# Fitting a minibinder to a DUF7344 protein from Halalkalicoccus

This site, built from helices and neighboring loops, mixes charged, polar and hydrophobic side chains at close range. A binder has to cover the nonpolar patches without burying a charge that has no partner.

The target is a DUF7344 domain-containing protein from Halalkalicoccus, or possibly one domain of it: MSIQTTPAEDVPTETVAEQPSISKDDLFHLLQNARRRAVLRYFAAHPGKEEFNMRAVAEAIAAWENETTVEQLSSDQRQRVYIALYQSHLPKLDDYGVIEYNQPRGLIVPTALTALFEPYLDEEFDAVPIDQRIAIPEDRSSLGSAVRSLLNR

The starting binder is a helical protein of 71 residues: GMSPREMAIELMNKNLNEIGEEFGKEPYEEMKEVIDKILEKVENEEEFFEAFDEIMLLMPIYKKILEKERQ

Predicted starting complex, target first:
Amino acid sequence: MSIQTTPAEDVPTETVAEQPSISKDDLFHLLQNARRRAVLRYFAAHPGKEEFNMRAVAEAIAAWENETTVEQLSSDQRQRVYIALYQSHLPKLDDYGVIEYNQPRGLIVPTALTALFEPYLDEEFDAVPIDQRIAIPEDRSSLGSAVRSLLNR
Amino acid sequence: GMSPREMAIELMNKNLNEIGEEFGKEPYEEMKEVIDKILEKVENEEEFFEAFDEIMLLMPIYKKILEKERQ
């Protein structure tokens, strides 16, 4: 008979029972892609904002990827990121409930689940450039190995 | 209008055509073969957009290689 076991009930119940159901496997799956991390980081950088325009998010990410300003982005640089967010990354975040994505209107509302990602968004996770999926060839002779790497993935 | 898949195809073709216009037929054919091989393995729409992003990453790198070879 120990009334002093109350602390154990408080800790597990508060941290686990209150959170929506996203598994750690799913959380880390979503974190594997640099553009999904960049989207979540963009939300964290604008803490007072409850709704985001996906084109503005895409422009900010494109500027960061190309080490330039939104004003200096080319049409192609902007459109590449826009298409990827529109078709792949925002729908995936929506499927897992991390955002509410109104795709026809291009509106993003982050959910409470975004807070679970914040510990993993600091600079230790983002020390590597966003385009790590391909070995960067330096000449035409190394292009073949970069392509073979893409084809085996 | 245009669907996201159609936009992606148009963007890839635009960039491929720019390579041909600036660097000639042989670089155009080389990159087209690469793109065709990558897209040949695509089995669904998610894989298509992943391939699209990879291809769009590769083309500026390829252009830089071609520019370097001209020097």

Every structure and binding change here comes from a computational model, and none is measured. Each round mutates the best binder so far, the incumbent. The starting design has no reliable placement on the target, so its contacts are unknown.

## 1. L11I and E46G

L11I moves a side-chain branch toward the backbone in helix 1, and E46G strips an acid from helix 3. The variant is predicted to bind more weakly and has no reliable placement either. Both new residues favor helices less, which may contribute.

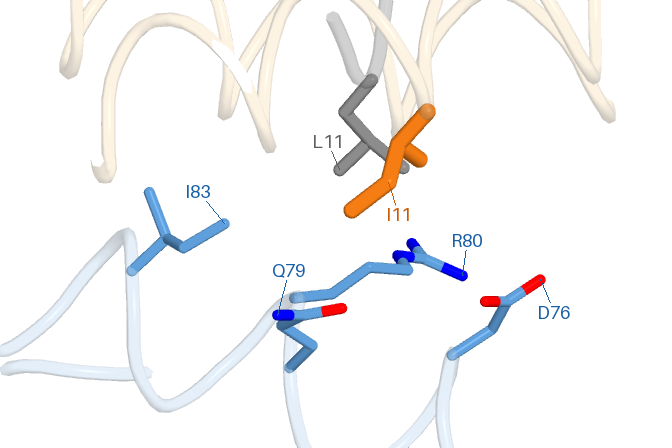
L11I near target D76, Q79, R80 and I83, with the old side chain gray, the new one orange and target residues blue. Dashes in these pictures mark polar contacts in a single prediction; the text counts only contacts that most of the models share.

## 2. D53K and L58F

In helix 3, D53K reverses a charge and L58F adds aromatic bulk. The pair ranks lower than the starting design. No dependable interface emerges to explain why.

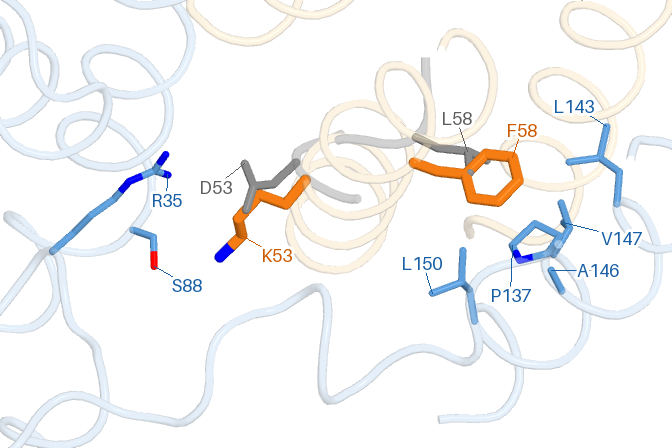
L58F and D53K with target R35, S88, P137, L143 and V147.

## 3. E46F and I65V

Also in helix 3, E46F trades an acid for a ring and I65V trims a hydrophobic side chain. The result is a poorer predicted binder, again without contacts to interpret. The starting design remains the incumbent.

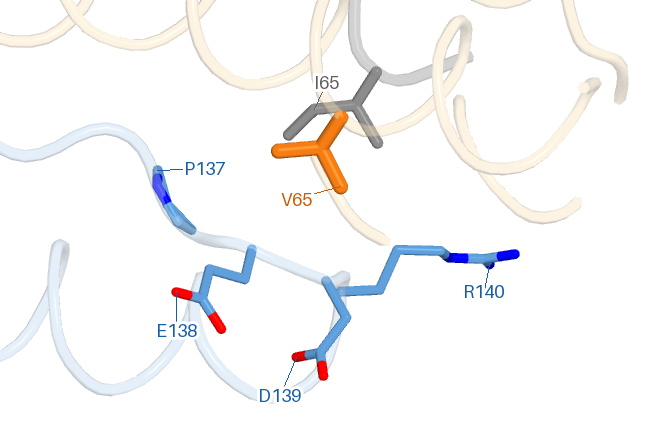
I65V beside target P137, E138, D139 and R140.

## 4. E30K and D53E

E30K reverses a charge in helix 2, while D53E lengthens an acid in helix 3. This variant is predicted to bind more tightly and becomes the incumbent.

A defined interface now appears. Binder E53 forms a salt bridge with target R35, hydrogen-bonds to target H89, and rests against that histidine and A84. Binder K30 hydrogen-bonds to the backbone of target R153, despite their like charges. The acid looks the better chemical match, but neither mutation is tested alone.

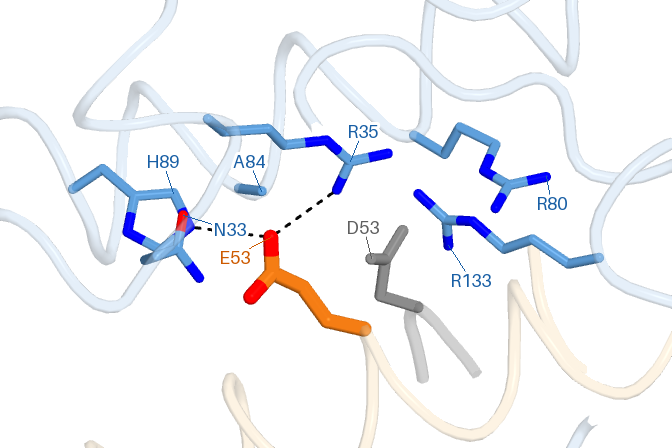
D53E among target N33, R35, R80, A84 and H89.

## 5. L11I and I61D

Binder L11 lies against target D76, Q79 and R80, and I61 in helix 3 meets target I134. Together, L11I and I61D are predicted to destabilize the complex. The placement becomes uncertain, perhaps because aspartate suits a nonpolar neighbor poorly or isoleucine fits less well than leucine.

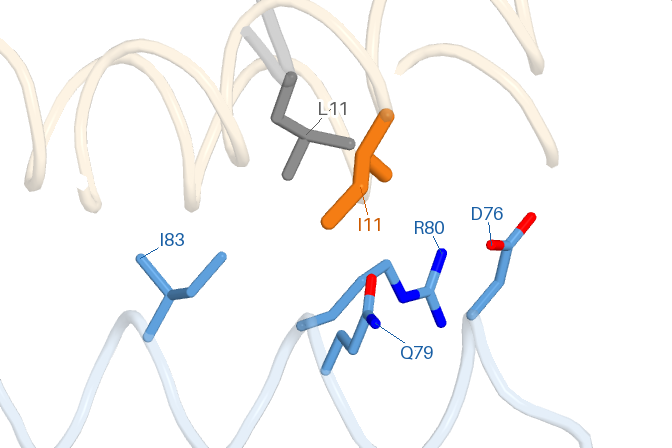
L11I facing target D76, Q79, R80 and I83.

## 6. E53K and K64E

Binder E53 pairs with target R35, and K64 in helix 3 with target D131. With E53K and K64E reversing both charges, the design is far less likely to bind, by the model. It has no settled position, plausibly because both salt bridges would turn into repulsions.

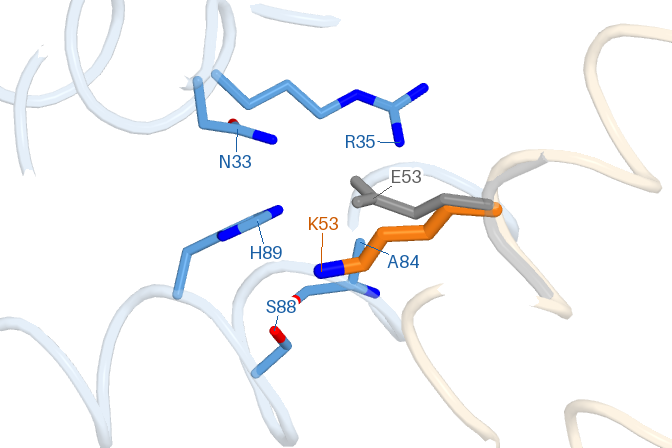
E53K laid onto the earlier design's pose, near target N33, R35, A84 and H89.

## 7. E45R and E54G

In helix 3, E45 only grazes target Q87, while E54 hydrogen-bonds to target S142. The E45R and E54G variant ranks lower and cannot be placed reliably. Glycine cannot make that side-chain bond and may loosen the helix, though the arginine could also matter.

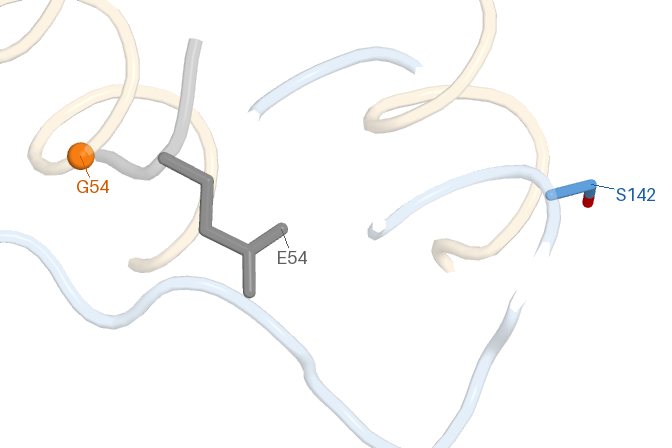
E54G beside target S142.

## 8. F49H and I65Y

F49H alters the helix 3 ring that covers target I83 and Q87, and I65Y replaces a side chain touching target L151. Predicted binding is much weaker, with no clear docking. Both mutations bring polar groups to hydrophobic contacts, a likely cost.

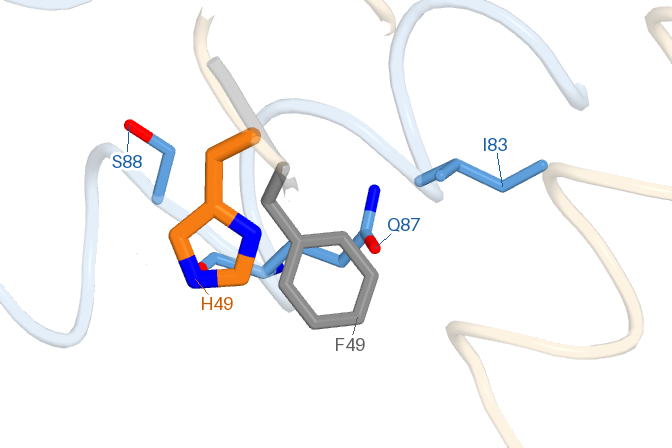
F49H with target I83, Q87 and S88.

## 9. M7S and F52L

Binder M7 in helix 1 brushes target Q79, Y82 and I83, and F52 in helix 3 presses against the same isoleucine. Shrinking both, through M7S and F52L, gives a poorer predicted binder. Its position is unresolved, and thinner cover over target I83 may be why.

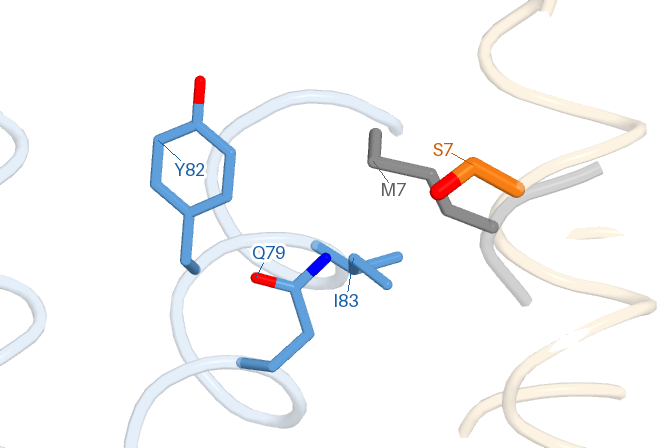
M7S near target Q79, Y82 and I83.

## 10. N15L and E46D

N15L replaces a helix 1 amide that hydrogen-bonds to target D76, and E46D shortens the acid paired with target K92. The variant ranks far lower and lacks a dependable placement. Leucine cannot donate the hydrogen bond, and aspartate may fall short of the lysine.

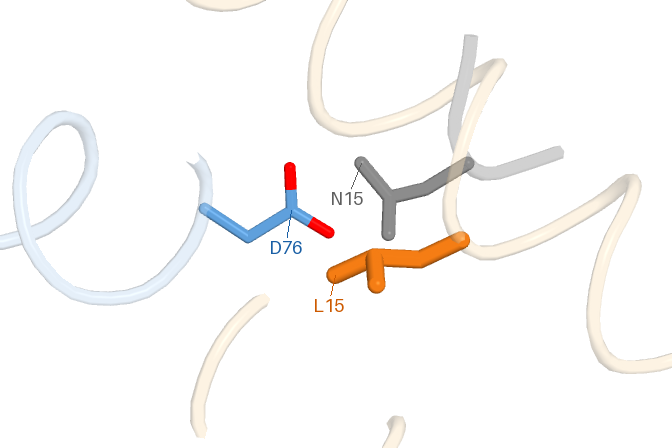
N15L next to target D76.

## 11. P4S and L11N

In helix 1, P4 sits against target Y86 and Q87, and L11 against target D76, Q79 and R80. P4S with L11N is predicted to destabilize the complex greatly, leaving the docking uncertain. Leucine probably covers the nonpolar stems of those polar target residues, which asparagine would do poorly, and serine gives up proline's ring.

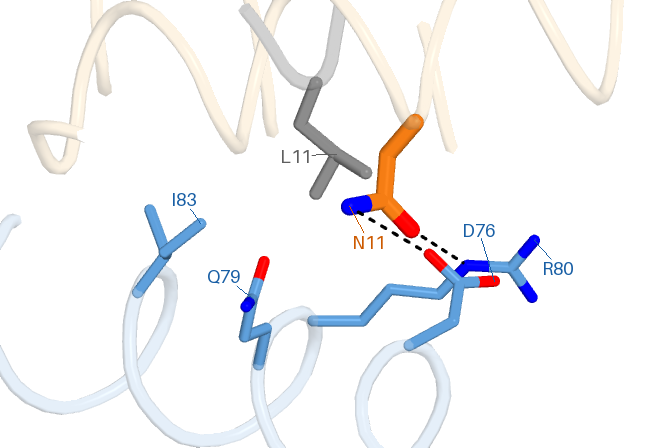
L11N opposite target D76, Q79, R80 and I83.

## 12. K30E and L57D

K30E restores the original acid where lysine meets target R153. L57D puts a charge in helix 3 where leucine only skims target R80. The design is more likely to bind, by the model, and replaces the round 4 incumbent.

Binder D57 forms salt bridges with target R35 and R80 and touches I130. Binder E30 pairs with target R140 and contacts L143. The binder also shifts: V34 moves from target L150 to V147, I38 and K41 reach target L151, and I61 and Y62 leave target I134 and L150, respectively. Matching acids to arginines probably helps, although the mutations and the shift cannot be separated.

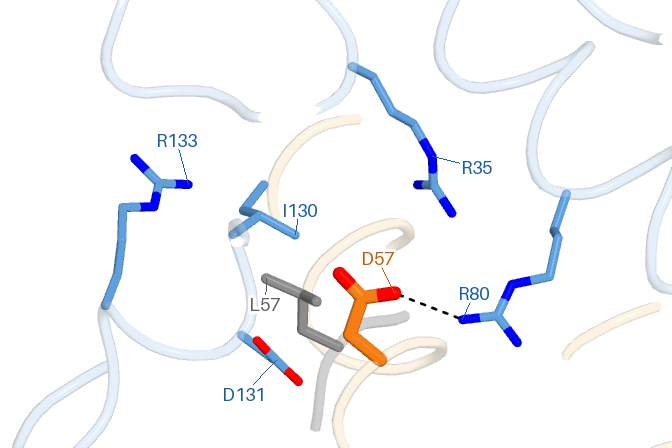
L57D with target R35, R80, I130, D131 and R133.

## 13. E26D and E53D

E26D shortens a helix 2 acid that has no consistent target contact. E53D shortens the one engaging target R35 and H89. The variant is predicted to bind much more tightly and takes over as incumbent.

Binder D53 keeps those partners and adds a salt bridge and a backbone hydrogen bond to target R80, a hydrogen bond to target N33 and contact with target A84. Binder D26 makes only glancing contact with target R140. Elsewhere, binder E18 no longer crowds the like-charged target D76, while P4 loses target Y86 and M56 loses its backbone bond to target R80.

The contacts suggest that the shorter acid at 53 fits better, though D26 may contribute. Context evidently matters, since the starting design also has D53 and never docks reliably.

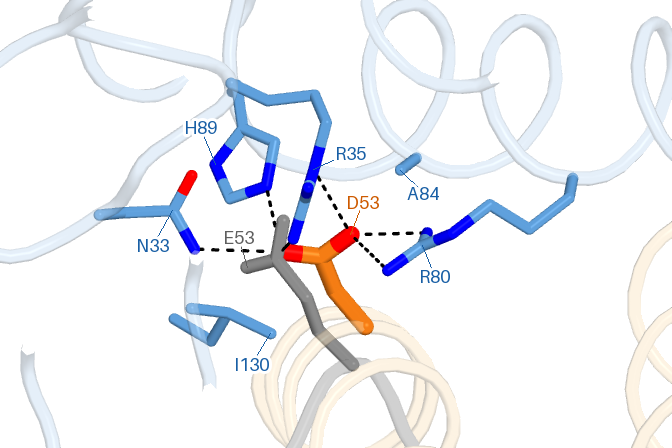
E53D among target N33, R35, R80, A84 and H89.

## 14. A8K and F49V

Binder A8 in helix 1 lightly touches target I83, which F49 covers along with target Q87. A8K with F49V yields a much poorer predicted binder that has no clear placement. Valine likely leaves a gap, and lysine may crowd the patch with a charge.

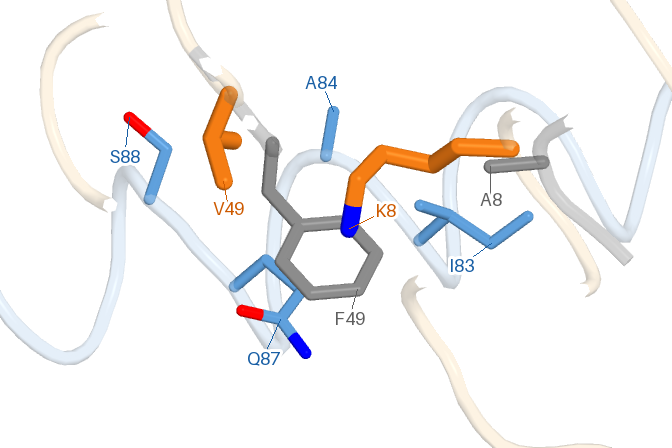
F49V and A8K near target I83, A84, Q87 and S88.

## 15. D53E and E69K

D53E lengthens the acid shared by target R35 and R80, and E69K reverses a helix 3 charge lying against target R140. The pair ranks far below the incumbent.

Binder E53 keeps target N33, R35 and H89 but loses R80 and A84, and the contacts shed in round 13 return. This supports a preference for aspartate here without isolating it. Binder K69 finds no steady partner, perhaps repelled by the arginine, and binder I65 and L66 lose target D139 and R140, respectively.

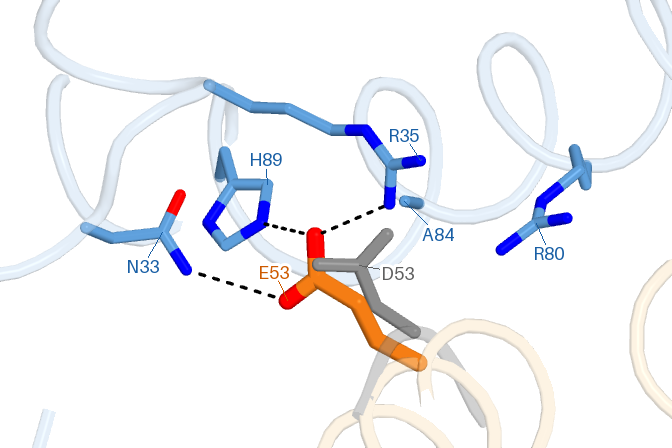
D53E with target N33, R35, R80, A84 and H89.

## 16. L11H and F49M

L11H changes the leucine against target D76, Q79 and R80, and F49M the ring over target I83 and Q87. The model expects much weaker binding and gives no reliable placement. Histidine is more polar than leucine, and flexible methionine may not substitute for a flat ring.

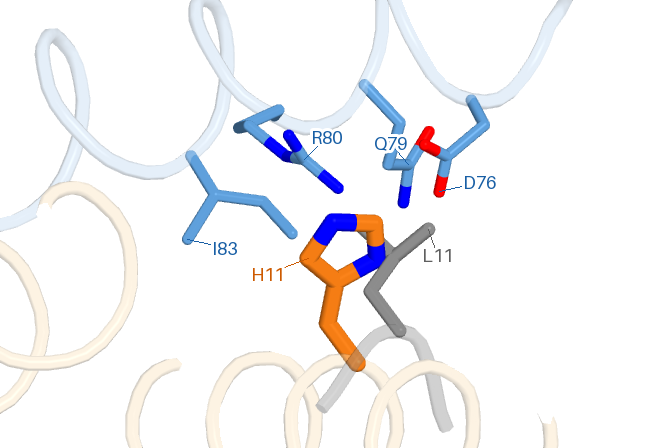
L11H by target D76, Q79, R80 and I83.

## What this target wants

The best design overall comes from round 13: GMSPREMAIELMNKNLNEIGEEFGKDPYEEMKEVIDKILEKVENEEEFFEAFDEIMDLMPIYKKILEKERQ

It ranks far above the starting design and has a confidently predicted interface. Because positions 30 and 53 revert, it differs from the start only by E26D and L57D.

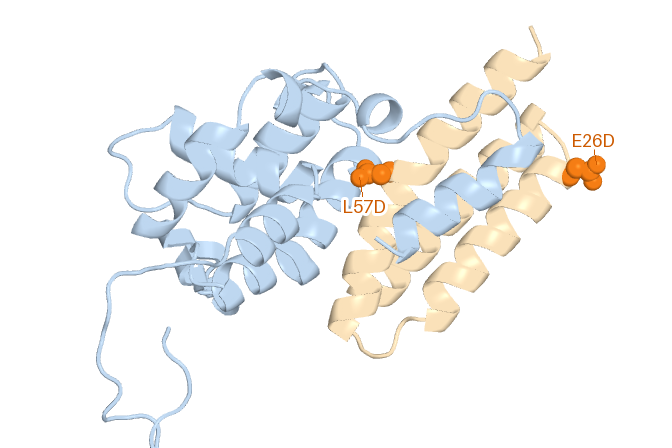
The final complex, with the target pale blue, the binder pale orange and side chains that differ from the start as orange spheres.

The predictions favor acids facing the target's basic residues. At the center, binder D53 and D57 share target R35 and R80, and D53 also hydrogen-bonds to target N33 and H89. Farther out, binder E30 pairs with target R140 and E50 with target K92, while binder K14 answers target D76.

Around these charges, the modelled interface calls for hydrophobic cover: phenylalanines at binder 49 and 52 over target I83, and leucine at 11 along target Q79 and R80. Binder V34, I61 and Y62 meet target V147, I130 and L143, respectively, and the end of helix 3 rests on the target loop from P137 to R140.

The predictions argue against lysine at binder 53, glutamate there once D57 is present, and any of the tested replacements for L11 or F49. Every mutation comes paired with another, so these preferences remain inferences, firmest where several rounds agree.